# Fitting an antibody to the leucine loop of Gar1

A leucine sits in a polar loop of Gar1, with two glutamates on one side and an asparagine on the other. This greasy spot, with neighbouring strands and the basic N-terminus, formed the site for an antibody Fv. The target was the H/ACA RNA-protein complex protein Gar1 from Nitrososphaerota, possibly just one domain of it.

Target sequence: MSKLKRGPVFLGILLHNVGNEAVLKGKAVPRLGVKAYDEELNDVGYVTNIFGPVNSHFVAIKLTTDKKYPQGSKFYIME

Starting antibody: VH: EVQLVESGGGLVQPGGSLRLSCAASEITFGEYALRWVRQAPGKGLEWVSDIDTDGDTEYADSVKGRFSISRDNSKNTMYLQMSDLRAEDTAVYYCARSARVAPSIMFVWGQGTTVTVSS VL: DIQMTQSPASLSASVGDRVTISCQASQDIDKRLNWYQHKPGRAPKLLIFDTSLLQTGVPSRFSGSGSGTHFTLTISSLQPEDIATYYCLQSYDYPLTFGGGTKVEIK

The predicted pose of the binder on its target:
Amino acid sequence: MSKLKRGPVFLGILLHNVGNEAVLKGKAVPRLGVKAYDEELNDVGYVTNIFGPVNSHFVAIKLTTDKKYPQGSKFYIME
Amino acid sequence: EVQLVESGGGLVQPGGSLRLSCAASEITFGEYALRWVRQAPGKGLEWVSDIDTDGDTEYADSVKGRFSISRDNSKNTMYLQMSDLRAEDTAVYYCARSARVAPSIMFVWGQGTTVTVSS
Amino acid sequence: DIQMTQSPASLSASVGDRVTISCQASQDIDKRLNWYQHKPGRAPKLLIFDTSLLQTGVPSRFSGSGSGTHFTLTISSLQPEDIATYYCLQSYDYPLTFGGGTKVEIK
């Protein structure tokens, strides 16, 4: 119940996978290693990389779940 | 897609008891916070009770001491035991689930089950 | 307890109109405000969580904004399928409390 103070932050939208990493068109700029969550806020992995131009960055997530995500899927972090 | 199905509603006299159930297919309830929300005739939505993944519970003041939420993760089912029922408990009762990390965001709701408390 | 005052209680608008529904909290709830759509005979449906985050499958004509004590849900171009009652829910502290609802109709 103390978790009522945490809130989701939109991380980005899935563009494609590279192996077991999901590559997102980024919205938020996360810290490396933070947990990533799917559209129902299930734990799906963690952020491994942030790259690309300052005004149009990409985020890589290492997926630690077996669930498959289609292109356009939304991902979140908690802050 | 996950569906939540409530059951156990019906007609009961004031002072009576009733147990509602909420079951799901295609998910493991143990990973989710679960709750009951109700809507009395002509009224809005009212939160009733939560149970988190650790079994900790919260209740609206209007039902404390009369209602008891529980879960049986092995049966993928949540319950609401209602006792000392009153006319104001008449409502459609919905179950809902949320993620562990965001227990107050109700991502999936059931269709509801109707409880009528009447003489 | 945190009281949520929702306005208007009902509205009637034409297809294509911009519709704005407001929700006022009795205290600062940060951004912990969710919006639900409830159509007659159906389960309630999450539209927007944490003030402005659009749930998957919800049309982009829905948007949310606000912070602190004042929040809005906007439908940029009302459609016939948007006939429903809309509820805000604060998720800042127990007891969880809904607004009184806004019934939206097409005139």
């Amino acid at each position: 119940m103390s978790k009522l103070k945490r809130g989701p932050v939109f991380l980005g939208i899935l563009l494609h996978n590279v192996g077991n990493e999901a590559v997102l068109k980024g919205k938020a700029v996360p810290r490396l290693g933070v947990k990533a969550y799917d559209e129902e806020l299930n734990d799906v992995g963690y952020v491994t990389n942030i790259f690309g131009p300052v005004n149009s960055h990409f985020v890589a997530i290492k997926l630690t779940t077996d669930k498959k995500y289609p292109q356009g899927s939304k991902f979140y972090i908690m802050e | 897609e996950v569906q939540l199905v409530e059951s156990g509603g019906g007609l009961v006299q004031p002072g009576g008891s009733l147990r509602l159930s909420c079951a799901a297919s295609e998910i493991t309830f143990g990973e989710y916070a679960l709750r009951w929300v109700r809507q009395a005739p002509g009224k809005g939505l009212e939160w009733v009770s939560d149970i988190d993944t650790d079994g900790d519970t919260e209740y609206a003041d209007s039902v404390k001491g009369r209602f008891s939420i529980s879960r049986d993760n092995s049966k993928n089912t949540m319950y609401l035991q209602m006792s000392d029922l009153r006319a104001e408990d008449t409502a459609v009762y919905y179950c809902a689930r949320s993620a562990r990390v965001a227990p107050s965001i109700m991502f999936v709701w059931g269709q509801g089950t109707t409880v009528t408390v009447s003489s | 307890d945190i009281q949520m005052t929702q306005s208007p209680a009902s509205l009637s608008a034409s297809v294509g109109d911009r519709v704005t529904i407001s929700c006022q909290a009795s205290q600062d709830i940060d951004k912990r405000l969710n919006w639900y759509q409830h159509k007659p005979g159906r389960a309630p449906k999450l539209l927007i969580f944490d003030t402005s985050l659009l749930q998957t499958g919800v049309p982009s004509r829905f948007s949310g904004s606000g912070s602190g004590t004042h929040f809005t849900l906007t439908i940029s171009s009302l459609q016939p399928e948007d006939i429903a009652t809309y509820y805000c829910l604060q998720s800042y502290d127990y007891p969880l409390t809904f607004g009184g609802g806004t019934k939206v109709e097409i005139k």

Every structure and outcome here was computed, and no affinity was measured. Numbering runs sequentially along each chain; antibody residues carry VH or VL, and unlabelled residues belong to Gar1.

At the start, VH Ala99 rested against that leucine, Leu41, and VH Arg97 formed a salt bridge with Glu40. VH Val101 covered Tyr37 and Met78, while VL Phe49 and VL Leu53 lay over Pro8 and Tyr76. Each round mutated the best design so far and was compared with it.

## The loop from Glu39 to Asn42

Round 1 tried VH A99S + VH S104D + VL T56Y, which was predicted to be very harmful. No reliable pose emerged, so the cause is uncertain. The mutations put a polar group where VH Ala99 met Leu41, a charge near Leu4, and a bulky ring where VL Thr56 hydrogen-bonded to Glu39.

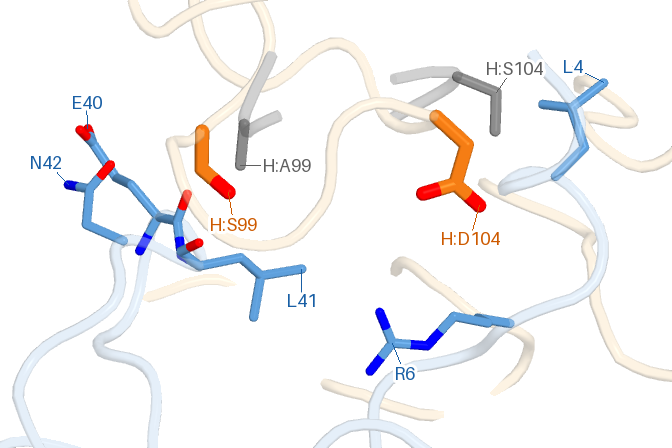
VH S104D and VH A99S laid onto the earlier pose near Leu4, Arg6 and Glu40 to Asn42, with old side chains gray, new ones orange and target residues blue. Throughout, dashed lines are the polar contacts of just the one model drawn; only those that persist from model to model count as bonds in the text.

In round 2, VH R100G + VL D50E + VL T56R was expected to help greatly and was carried forward. VH Arg100 had only grazed Lys3, whereas glycine made a backbone-to-backbone hydrogen bond with Glu40, and VH Val101 gained one with Leu41. Glycine's flexibility may have let the two loops pair. VL Glu50 still met Pro8, and VL Arg56 touched Glu39 without threonine's hydrogen bond.

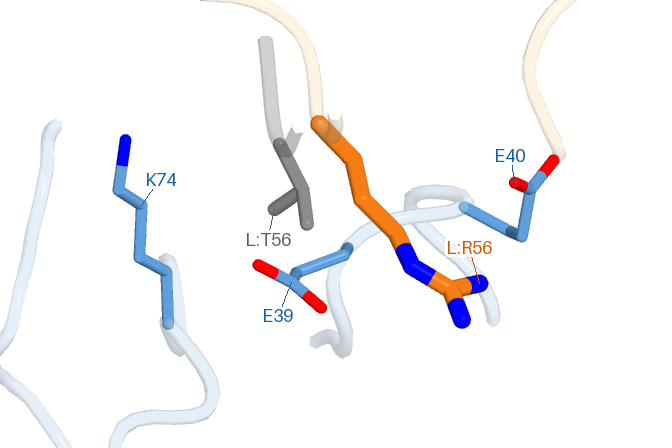
VL T56R beside Glu39, Glu40 and Lys74.

Round 3 brought VH S104L + VL Q55L + VL R56T, predicted to be helpful, and all were kept. The restored threonine hydrogen-bonded to Glu39 through both side chain and backbone. VL Leu55 settled against Glu39, which glutamine had only skimmed, while VH Leu104 brushed Lys3. Elsewhere, VH Tyr32 gained a hydrogen bond to Asn42, so the loop was now held at both ends.

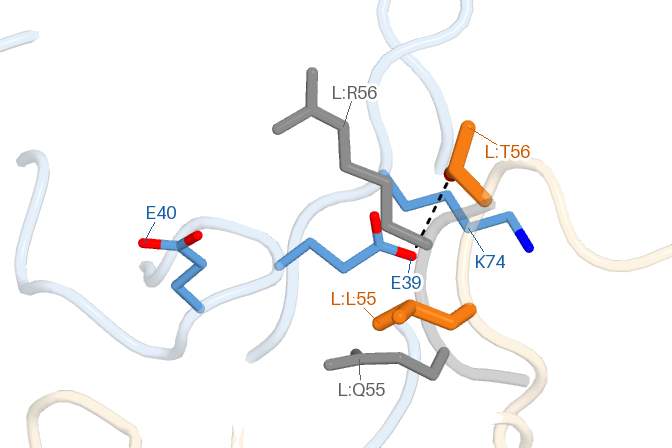
VL R56T and VL Q55L with Glu39, Glu40 and Lys74.

## Around Pro8 and Leu4

VH A33G + VH L104S + VL E50D, in round 4, was expected to hurt badly. Locally little changed: VH 33 stayed out of contact, VH 104 remained marginal, and VL 50 kept Pro8. Yet the backbone bonds to Glu40 and Leu41 vanished, suggesting an indirect effect on how CDR-H3 sat.

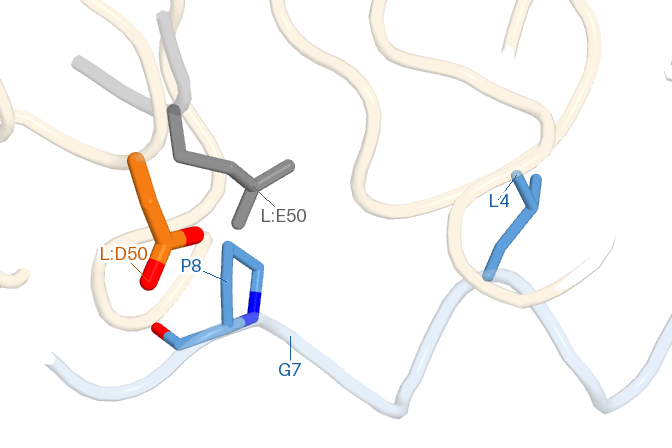
VL E50D near Leu4, Gly7 and Pro8.

Round 5 combined VH A102L + VL R32I + VL L54I and was predicted to be strongly harmful. VH Leu102 reached Pro8, Leu41 and Met78, well beyond alanine's faint contacts, and VL Ile54 kept the backbone bond to Lys74. VL Ile32, however, lost arginine's light hold on Leu4 through Gly7. More hydrophobic contact did not guarantee a better design.

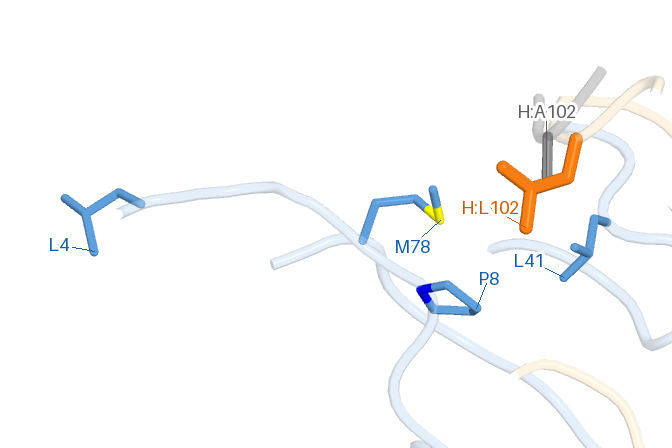
VH A102L among Leu4, Pro8, Leu41 and Met78.

For round 6, VH R97G + VH F107N + VL L53R, the prediction was severe harm. The model found no dependable pose. Gone were the arginine that paired with Glu40, the ring against Glu39 and Glu40, and the leucine over Pro8 and Tyr76; any of these losses could have mattered.

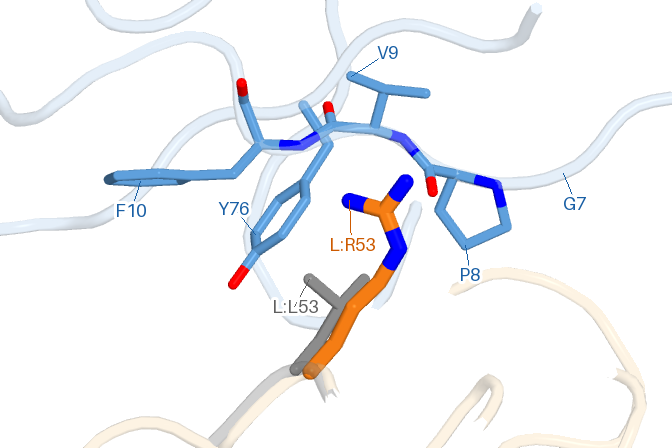
VL L53R laid onto the earlier pose, by Gly7 to Phe10 and Tyr76.

## The Asn42 edge

Round 7, VH E31K + VH M106I, was expected to help and became the best design so far. Neither position had made steady contact, and afterwards only VH Lys31 brushed Asn42. The contacts explain little, though swapping a negative charge for a positive one may suit this acidic loop.

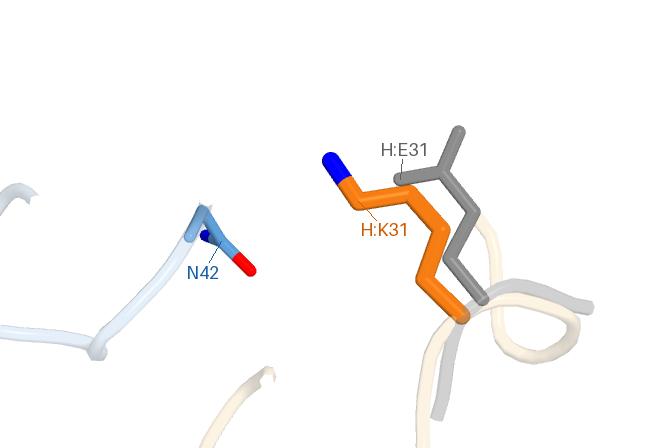
VH E31K next to Asn42.

Next came VH E58W + VH G100Q + VL L54E, and round 8 was predicted to be very harmful. VH Gln100 hydrogen-bonded to Asn42 and the Asp43 backbone, VL Glu54 formed a salt bridge with Lys74, and VH 58 stayed out of contact. But the backbone bonds to Glu40 and Leu41 disappeared, as did VH Tyr32's hold on Asn42. The new polar contacts apparently could not replace them.

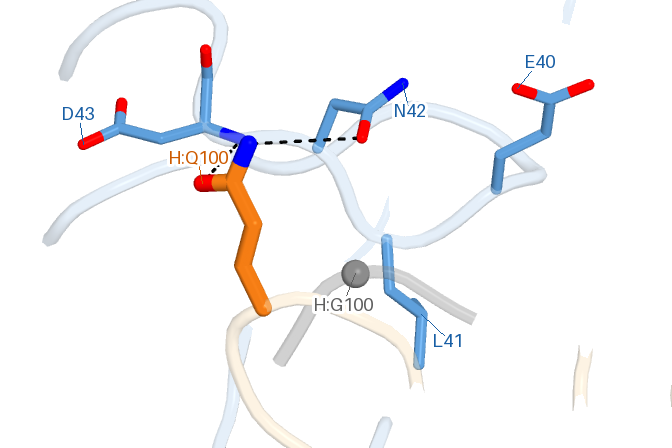
VH G100Q alongside Glu40, Leu41, Asn42 and Asp43.

Round 9's VH Y32L + VH V101L + VH F107K was expected to hurt considerably. VH Leu101 preserved valine's contacts, and VH Lys107 gained a salt bridge with Glu40 but gave up Glu39. VH Leu32, lacking a hydroxyl, lost Asn42 altogether. The aromatic residues thus seem the likelier losses.

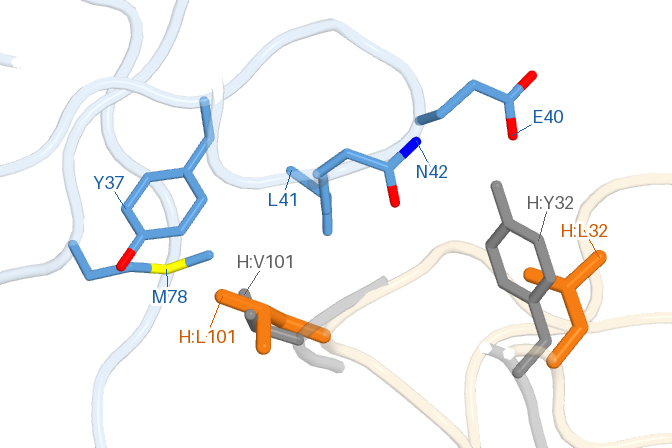
VH V101L and VH Y32L with Tyr37, Glu40 to Asn42 and Met78.

## The patch between Pro8, Leu41 and Met78

In round 10, VH A33E + VH A102M was predicted to be harmless but no gain, and was not kept. VH Glu33 made no steady contact. VH Met102 reached Pro8, Leu41 and Met78, while VH Val101 lost Met78 and VL Phe49 lost Pro8, perhaps an even trade. Bulk at VH 102 was therefore tolerable, which shifts suspicion in round 5 toward the VL mutations or leucine's branched shape.

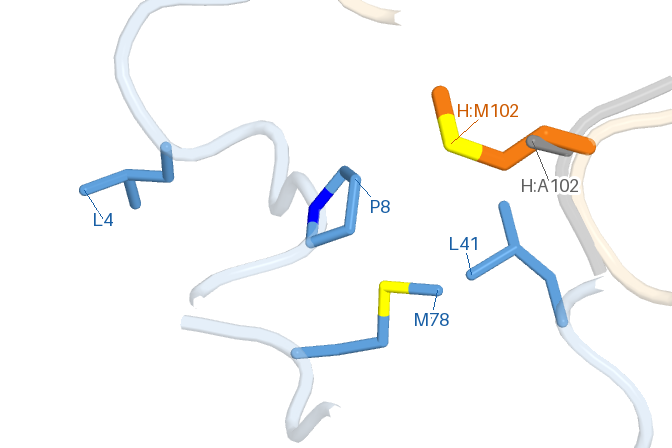
VH A102M with Leu4, Pro8, Leu41 and Met78.

VL D30N + VL E50D + VL T51A was expected to make little difference in round 11, and was left behind. VL 30 and VL 51 stayed off the target, and aspartate met Pro8 as glutamate had. This suggests that VL E50D alone did not account for round 4.

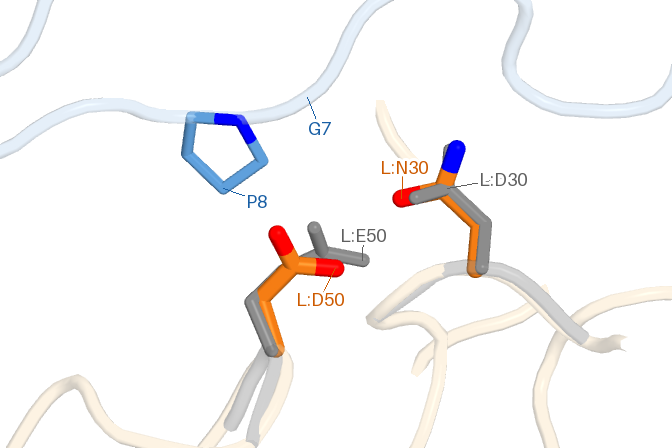
VL E50D and VL D30N, with Gly7 and Pro8.

Round 12 paired VH A102M + VL T51A, was predicted to be neutral, and was not adopted. Methionine reached the same patch as before, and VL 51 remained out of contact. VL Phe49 exchanged Pro8 for Glu39, so contacts again seemed redistributed rather than added.

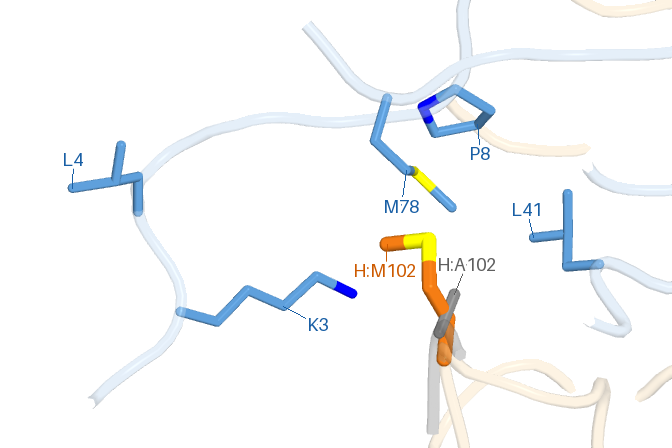
VH A102M amid Lys3, Leu4, Pro8, Leu41 and Met78.

With VH D50W + VL F49W + VL Y92H, round 13 was expected to hurt a great deal. VH Trp50 pressed on Met1, which aspartate had only grazed, VL Trp49 added Leu41 to Pro8 and Tyr76, and VL 92 still skimmed Lys3. Meanwhile VH Val101 lost Met78 and VH Tyr32 loosened against Asn42. The large rings may have crowded their neighbours.

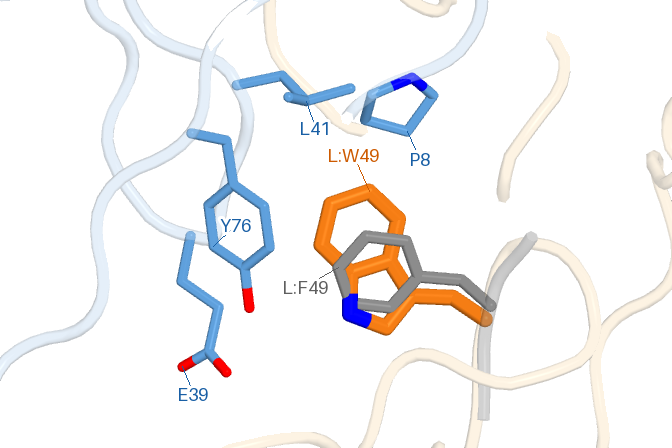
VL F49W among Pro8, Glu39, Leu41 and Tyr76.

## CDR-H3 across Tyr37 and Leu41

Round 14 introduced VH A99V + VH V101S + VL L54S, predicted to be highly harmful. VH Val99 lost alanine's contact with Leu41. VH Ser101 kept its backbone bond and reached Asp43, but abandoned Tyr37 and Met78, a surface suited to nonpolar side chains. VL Ser54 let go of Lys74, the pose shifted, and the Glu40 salt bridge broke.

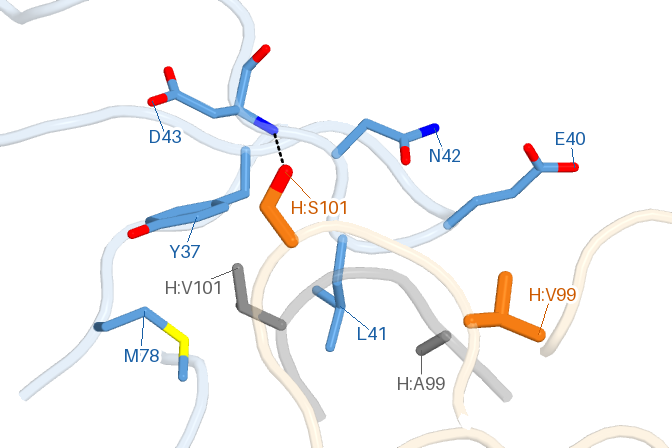
VH V101S and VH A99V with Tyr37, Glu40 to Asp43 and Met78.

VH R97Y + VH V101I + VL R32S followed in round 15 and was expected to hurt substantially. Uncharged VH Tyr97 could not keep the Glu40 salt bridge, and short VL Ser32 lost arginine's hydrogen bond to the Leu4 backbone. VH Ile101 still covered Tyr37 and Met78, but the backbone bonds to Glu40 and Leu41 were gone.

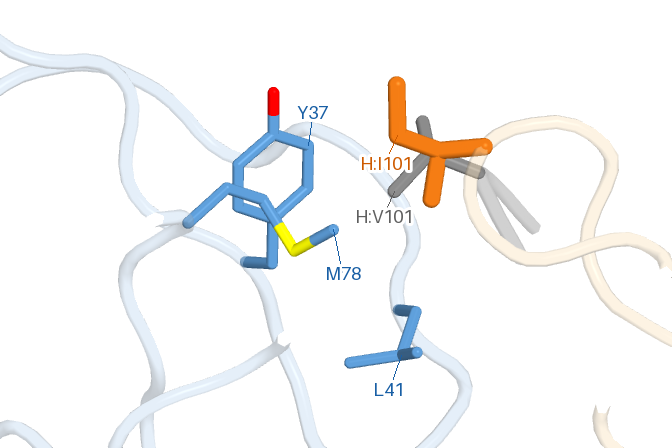
VH V101I against Tyr37, Leu41 and Met78.

In round 16, VH Y32E + VH D56T + VH G100F was predicted to be very harmful. All three lost contact: VH 32 with Asn42, VH 56 its faint touch on Met1, and VH 100 with Glu40. The pose moved, breaking the Glu40 salt bridge and the Leu41 backbone bond. Like arginine and glutamine, phenylalanine at VH 100 lacked glycine's backbone pairing.

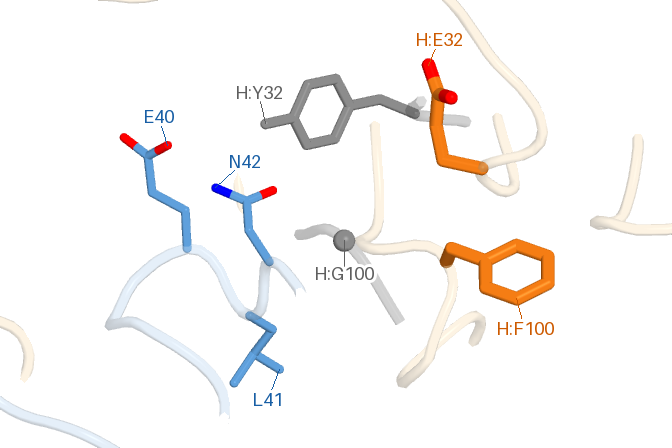
VH Y32E and VH G100F near Glu40, Leu41 and Asn42.

## What Gar1 wants from a binder

The best design overall came from round 7 and was predicted to be far better than the start, with a confidently modelled interface. It carried VH E31K + VH R100G + VH S104L + VH M106I + VL D50E + VL Q55L.

Final antibody: VH: EVQLVESGGGLVQPGGSLRLSCAASEITFGKYALRWVRQAPGKGLEWVSDIDTDGDTEYADSVKGRFSISRDNSKNTMYLQMSDLRAEDTAVYYCARSAGVAPLIIFVWGQGTTVTVSS VL: DIQMTQSPASLSASVGDRVTISCQASQDIDKRLNWYQHKPGRAPKLLIFETSLLLTGVPSRFSGSGSGTHFTLTISSLQPEDIATYYCLQSYDYPLTFGGGTKVEIK

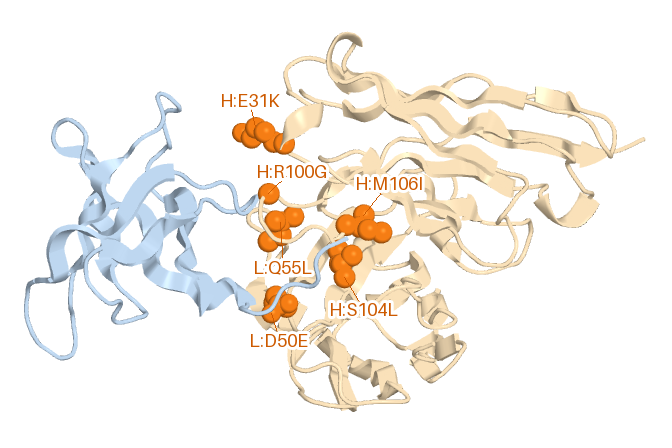
The final complex, with Gar1 pale blue, the antibody pale orange and side chains that differ from the start as orange spheres.

Mutations always came in groups, so preferences at single positions are inferences. The predictions favor a close grip on Glu39 through Asn42: glycine at VH 100 for backbone pairing, arginine at VH 97 for Glu40, and small alanine at VH 99 against Leu41. Tyrosine at VH 32 suits Asn42, while VH Phe107, VL Leu55 and the hydrogen-bonding VL Thr56 surround Glu39.

They also favor medium-sized nonpolar cover, with VH Val101 on Tyr37 and Met78, and VL Phe49 and VL Leu53 on Pro8 and Tyr76. Long, polar VL Arg32 reaches the Leu4 backbone, and VL Leu54 holds Lys74 through its main chain.

The things to avoid are a bulky side chain at VH 100, polar replacements on the nonpolar patches, and tryptophans that may crowd the interface. Above all, the predictions argue against buying new contacts at the cost of the backbone pairing with Glu40 and Leu41.